Designing a minibinder for a DUF2190 domain-containing protein

The surface this binder covers is a patchwork of strands and loops, where aromatic and aliphatic side chains lie among lysine, arginine and histidine. It belongs to a DUF2190 domain-containing protein from Enterobacterales. The binder, a 64-residue minibinder, meets it with two helices and the loop between them.

Target sequence: MNIPGLITCHKAEVALAARRMVTHGTVPDEITLAVDGSKLIIGVTTLVAASVGEPADVVRSQLTPVIYGGDVVAGDPLTADADGRAIPATAGQFYLGFAEYDGVEDDLGSVWIAPGKLPAASGG

Starting binder: MIEIDFEELPDEDSDYITKFMDELDRKMEEYANENPEVSVEEMIENYQYNEERMMEELRERGLL

Structure prediction before any mutation:
Amino acid sequence: MNIPGLITCHKAEVALAARRMVTHGTVPDEITLAVDGSKLIIGVTTLVAASVGEPADVVRSQLTPVIYGGDVVAGDPLTADADGRAIPATAGQFYLGFAEYDGVEDDLGSVWIAPGKLPAASGG
Amino acid sequence: MIEIDFEELPDEDSDYITKFMDELDRKMEEYANENPEVSVEEMIENYQYNEERMMEELRERGLL
């Protein structure tokens, strides 16, 4: 069951596949694929892919499907891999939210959207 | 703590949610970068608090 929360619409800076993590692009009204945890990850694309320059809807709140990019355990903070798929975040990385359930690479997973950044490593 | 100021946002109906969320994004990223030891709990509270404030403002304006 998917109960959508807030959805915002932005122009795609690059082609965006369905259910991938995104971040703000190089200009104010654009979004691009999130490819690591170095910037705030703002949400996940919907079931509708977007071509370069087309409007793309982004899910910004609550629980939403997202493609996993590797092994995920329920509760893991999720950041992006190079393809915008969700992977466990490590210290100092921005994450989009927390995994609802376990999964493996290319599973259609699920994330509770609560954007943030993990604290820097202990001793840092 | 992050708190978005409604009076500083444009008053246009079609852009309000997007502008609010864009400003929240900017402040969340800035806050996390300036405060590298910020807890996960504080970031969750920052996001949820401001999302709830936006929703309450939309209800007061009759936009929900």

Every structure and binding outcome here is computed, and none has been measured. Each round makes a replacement in the reference, meaning the best design so far, and is judged against it.

1. Problem: Binder Glu51, in helix 2, hydrogen-bonds to target Ser61. What does Glu51→Leu do? Solution: The variant is predicted to bind more tightly and becomes the reference. Leucine only brushes target Ile3, Leu6 and Ser61, so the gain may come from removing a charge beside nonpolar residues.

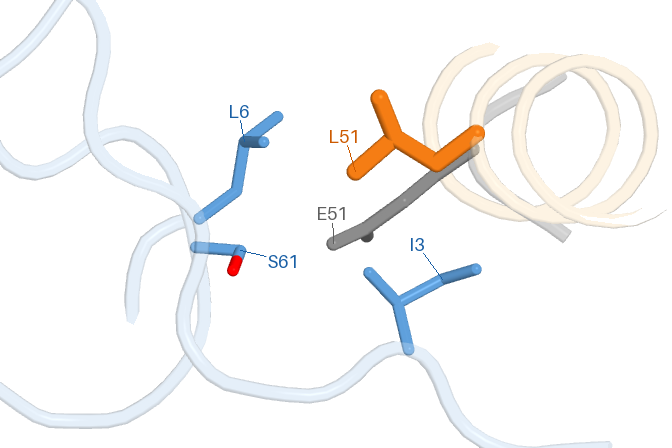
Glu51→Leu, with the old side chain in gray, the new one in orange, and target Ile3, Leu6 and Ser61 in blue. Only one of the repeated predictions is pictured each time, with dashes for its possible hydrogen bonds; the discussion ignores those that don't recur across predictions.

2. Problem: Val38, in the binder's loop, grazes target Lys117 and Pro119. How does Val38→Tyr fare? Solution: Predicted affinity decreases, so valine stays. Tyrosine keeps only a faint contact with target Pro119, and binder Met28 loses its packing against target Leu40. The ring may disturb the nearby fit while adding nothing.

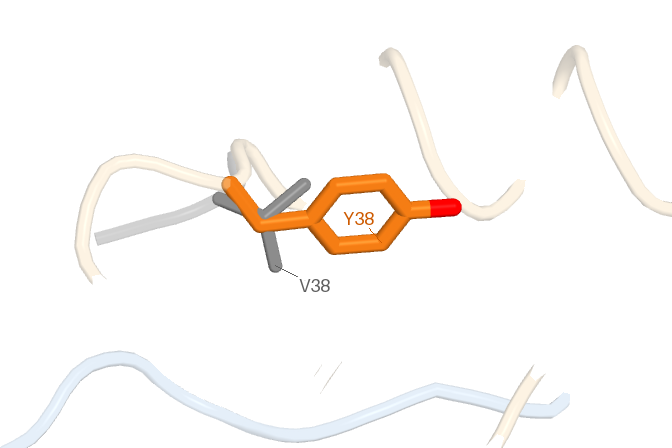
Val38→Tyr, with no target residue near enough to draw.

3. Problem: Binder Val40, in helix 2, rests against target Tyr95 and Phe98. What follows from Val40→Ile? Solution: Predicted affinity is about the same, and the reference stands. Isoleucine keeps both contacts and reaches target Leu118, apparently fitting without further benefit.

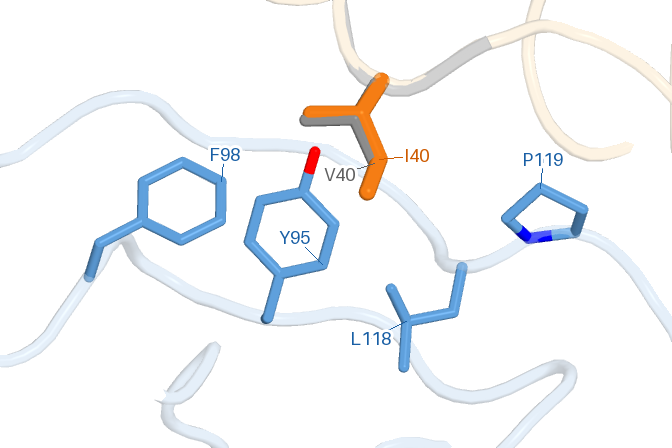
Val40→Ile beside target Tyr95, Phe98, Leu118 and Pro119.

4. Problem: Binder Met55, in helix 2, lies against target Ile3. Does Met55→Val matter? Solution: The variant is a comparable predicted binder and is not kept. Valine also meets Ile3, suggesting that either nonpolar side chain serves.

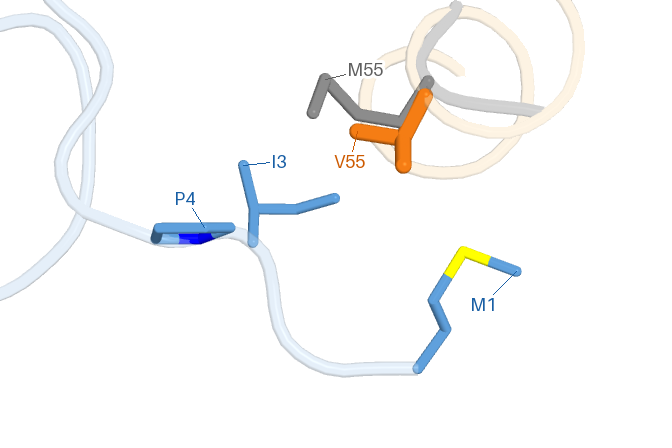
Met55→Val near target Met1, Ile3 and Pro4.

5. Problem: Binder Met43, in helix 2, sits against target Gly116. What is the effect of Met43→Leu? Solution: The variant is predicted to bind more weakly, so methionine remains. Leucine touches target Lys117 as well as Gly116, but its branched shape may settle against this strand less easily than flexible methionine.

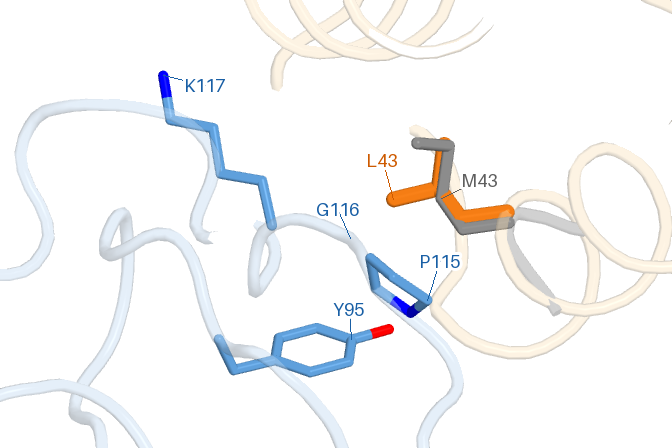
Met43→Leu with target Tyr95, Pro115, Gly116 and Lys117.

6. Problem: Binder Arg59, in helix 2, has no persistent target contact. What comes of Arg59→Trp? Solution: Predicted affinity is essentially unchanged, and arginine stays. Tryptophan finds no lasting partner either, so the position probably lies outside the interface.

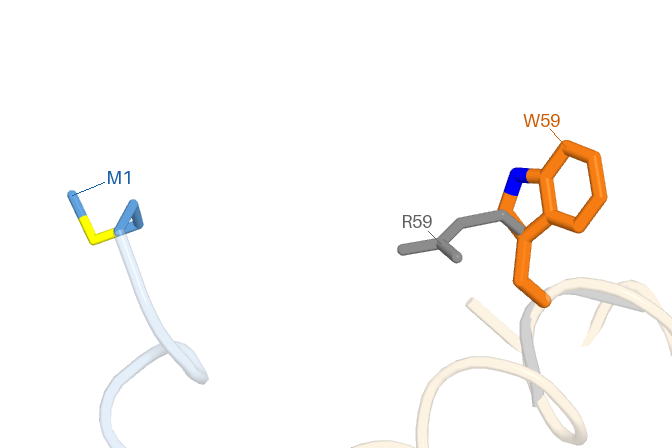
Arg59→Trp with target Met1.

7. Problem: Binder Asp25, in helix 1, forms a salt bridge with target Arg60, hydrogen-bonds to His24, and nestles against His24, Leu40 and Ile42. What does Asp25→Arg do? Solution: The variant is a far poorer predicted binder and is discarded. It cannot be placed reliably on the target. A long, positive side chain would likely repel Arg60 and crowd the site.

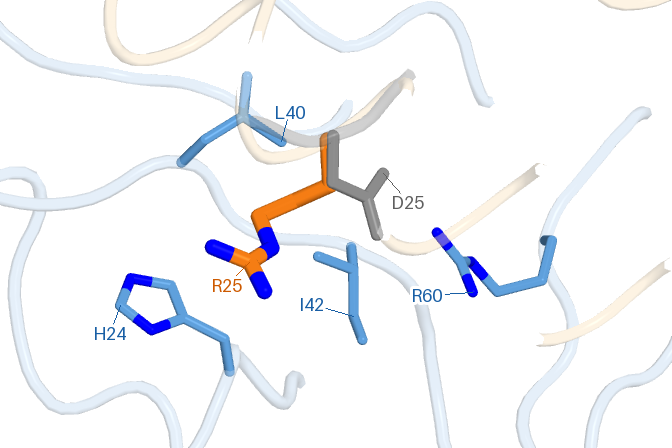
Asp25→Arg among target His24, Leu40, Ile42 and Arg60.

8. Problem: Binder Met21, in helix 1, contacts target Leu6, Thr8 and Arg60. How does Met21→Trp fare? Solution: Predicted affinity increases, making this the reference. Tryptophan lies against target Gly5, Thr8 and Arg60 and hydrogen-bonds to the Gly5 backbone. Elsewhere, binder Ile17 meets target Gly5, binder Glu29 hydrogen-bonds to the backbone of target Leu40, and binder Tyr47 reaches target Ala114, although binder Met54 leaves target Leu6. The broad ring may improve how both helices sit.

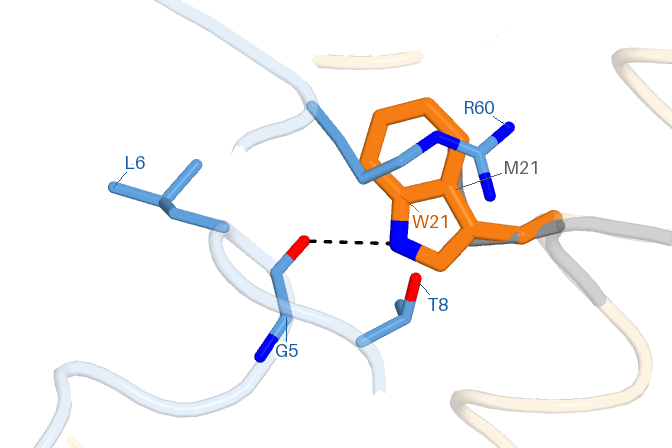
Met21→Trp beside target Gly5, Leu6, Thr8 and Arg60.

9. Problem: Binder Tyr47, in helix 2, hydrogen-bonds to the backbone of target Arg60 and leans on Ala114 and Pro115. What happens with Tyr47→Phe? Solution: Predicted affinity holds about level, and tyrosine stays. Phenylalanine loses the hydrogen bond but touches target Ser61 and Ile113 along with Ala114 and Pro115, which may compensate.

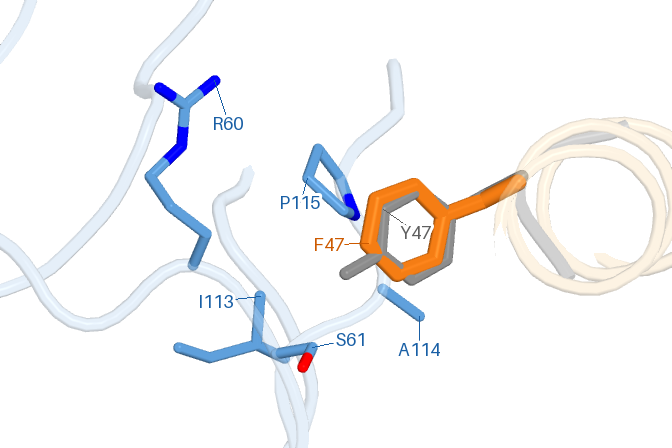
Tyr47→Phe with target Arg60, Ser61, Ile113, Ala114 and Pro115.

10. Problem: Binder Val40 still rests on target Tyr95 and Phe98. What does Val40→Leu bring? Solution: The variant is a poorer predicted binder and is dropped. Leucine touches target Tyr95, Phe98 and Leu118, just as isoleucine does, so the contacts do not explain the difference. The site may prefer the branching close to the backbone that valine and isoleucine share.

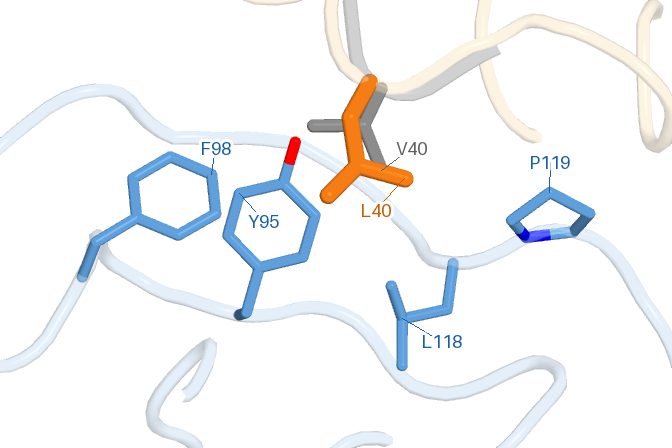
Val40→Leu beside target Tyr95, Phe98, Leu118 and Pro119.

11. Problem: Binder Tyr16, in helix 1, makes no lasting contact with the target. Does Tyr16→Met matter? Solution: The variant is a better predicted binder and takes over as the reference. Methionine has no regular target partner either, though binder Met55 now packs against target Ile3. Any effect is presumably indirect, and the contacts leave its cause unclear.

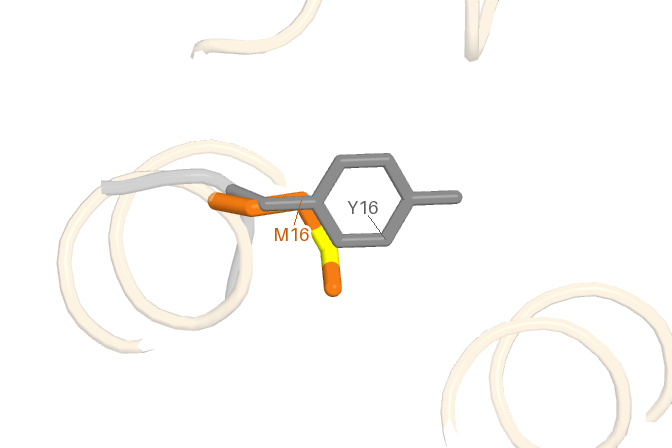
Tyr16→Met, with no target residue close enough to show.

12. Problem: Binder Met28, in helix 1, now only skims target Leu40 and Pro115. What follows from Met28→Tyr? Solution: Predicted affinity decreases sharply, and methionine is retained. No dependable bound arrangement emerges. Despite the light contacts, there may be too little room for a rigid ring.

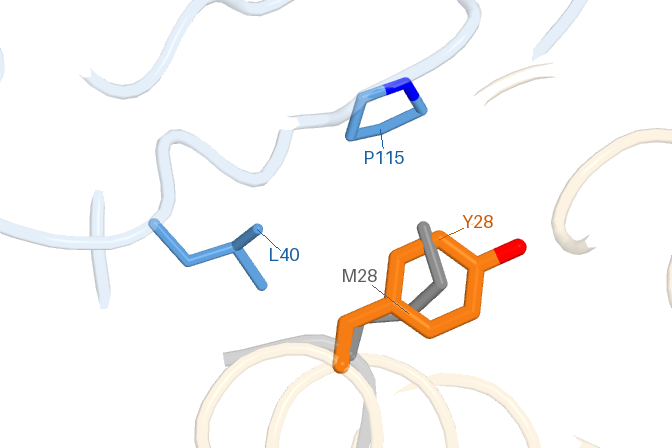
Met28→Tyr, laid onto the earlier design's pose, with target Leu40 and Pro115.

13. Problem: Binder Asp25 retains its salt bridge to target Arg60, its hydrogen bond to His24 and its packing with His24, Leu40 and Ile42. How does Asp25→Ser fare? Solution: The variant is predicted to bind more weakly, so aspartate stays. Serine touches target His24 and hydrogen-bonds to Arg60, but cannot form a salt bridge. Binder Trp21 and Asp22 gain contacts, while binder Asn33, Pro36 and Met55 lose some. Together with round 7, this suggests that negative charge suits the site best.

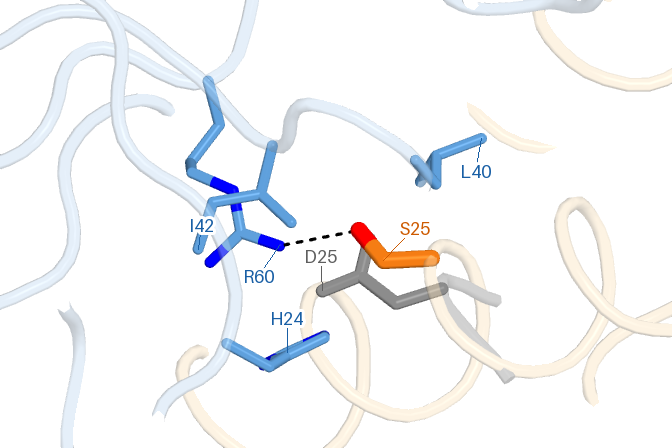
Asp25→Ser among target His24, Leu40, Ile42 and Arg60.

14. Problem: In the current reference, binder Trp21 lies against target Thr8 and Arg60. What is the effect of Trp21→Gln? Solution: The variant is a much poorer predicted binder, and tryptophan remains. Glutamine touches target Leu6, Thr8 and Arg60, and binder Met28 and Met54 regain packing. However, binder Glu29 loses its hydrogen bond to target Leu40, and binder Tyr47 leaves target Ala114. A smaller, polar side chain probably cannot replace the ring's broad surface.

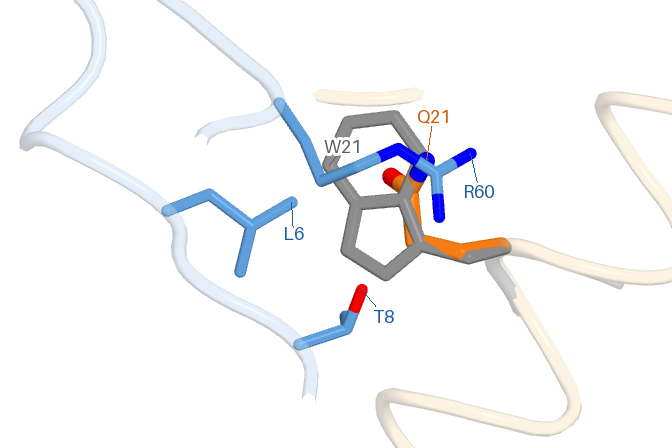
Trp21→Gln beside target Leu6, Thr8 and Arg60.

15. Problem: Pro36, in the binder's loop, shares a backbone-to-backbone hydrogen bond with target Ala120. What does Pro36→Asp do? Solution: Predicted affinity scarcely moves, and proline stays. The bond survives, presumably because it needs no particular side chain. Binder Met55 loses target Ile3 at no evident cost.

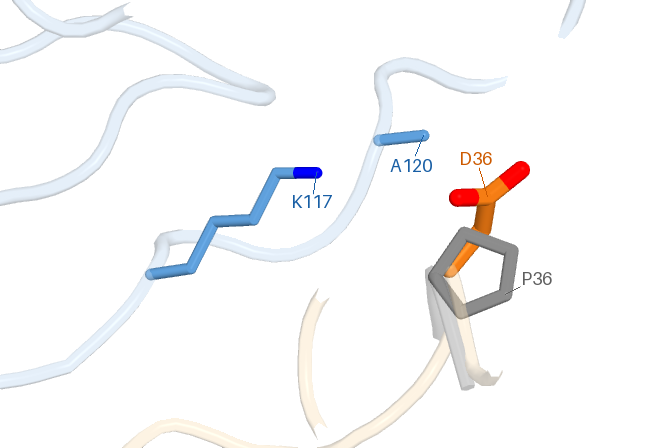
Pro36→Asp near target Lys117 and Ala120.

16. Problem: Binder Ala32, in helix 1, touches target Phe94 and Lys117. What comes of Ala32→Gln? Solution: The variant is predicted to bind far more weakly and is set aside. Its position on the target is uncertain. The helix probably approaches too closely here to admit a longer side chain.

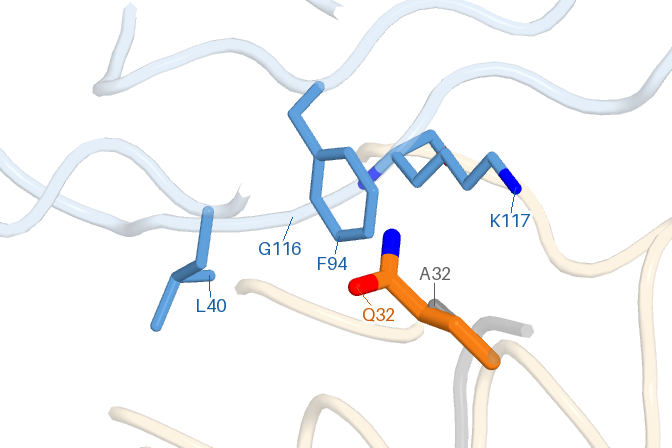
Ala32→Gln, laid onto the earlier design's pose, with target Leu40, Phe94, Gly116 and Lys117.

17. Problem: Binder Val40 contacts target Tyr95 and Phe98. What happens with Val40→Ser? Solution: Predicted affinity decreases greatly, so valine is kept. Serine touches and hydrogen-bonds to target Tyr95 but loses Phe98. Binder Ile44 gains target Ala114, while binder Glu29, Asn33 and Pro36 lose contacts. A small polar group seems a poor substitute for nonpolar packing against these rings.

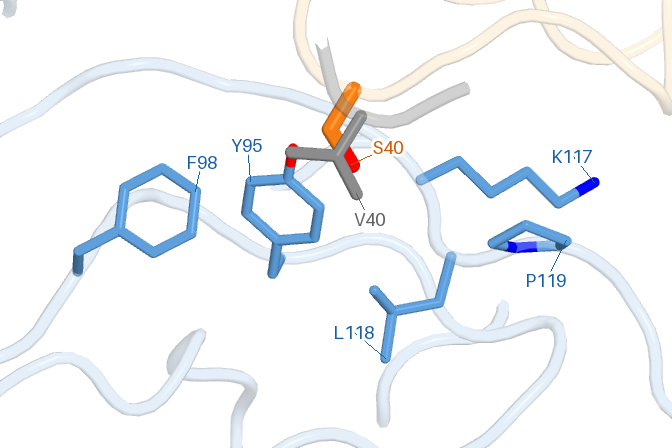
Val40→Ser with target Tyr95, Phe98, Lys117, Leu118 and Pro119.

The best design overall carries Tyr16→Met/Met21→Trp/Glu51→Leu. It is predicted to bind far more tightly than the starting binder, and its interface is modelled with confidence.

Final binder: MIEIDFEELPDEDSDMITKFWDELDRKMEEYANENPEVSVEEMIENYQYNLERMMEELRERGLL

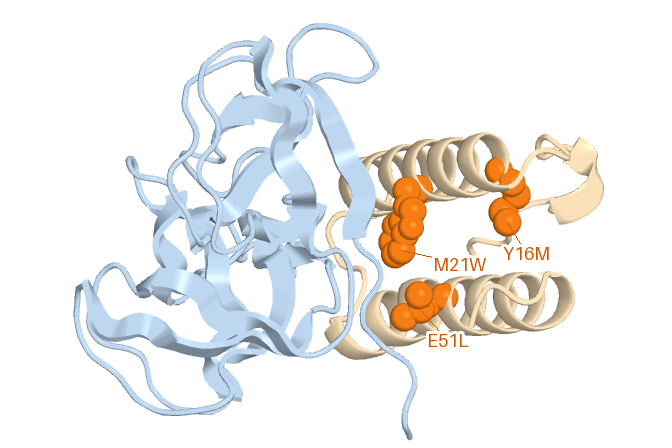
The final complex, with the target in pale blue, the binder in pale orange, and side chains that differ from the start as orange spheres.

On the binder's first helix, the predictions favor a large aromatic at position 21 against target Thr8 and Arg60, aspartate at 25 facing target His24 and Arg60, and small alanine at 32 against target Phe94 and Lys117. On the second, they favor valine or isoleucine at 40 over target Tyr95 and Phe98, methionine over leucine at 43, and leucine over glutamate at 51, while either tyrosine or phenylalanine serves at 47. Methionine is preferred to tyrosine at 16, for unclear reasons. Binder Glu29, Asn33 and Ile44 also line the interface but are untested, and the replacements at 36, 55 and 59 make little difference.

The predictions weigh most heavily against arginine at binder position 25, glutamine at 21 or 32, tyrosine at 28 and serine at 40. They also disfavor serine at 25, tyrosine at 38 and leucine at 40. Matching charge and shape appears to matter more on this surface than simply touching more of it.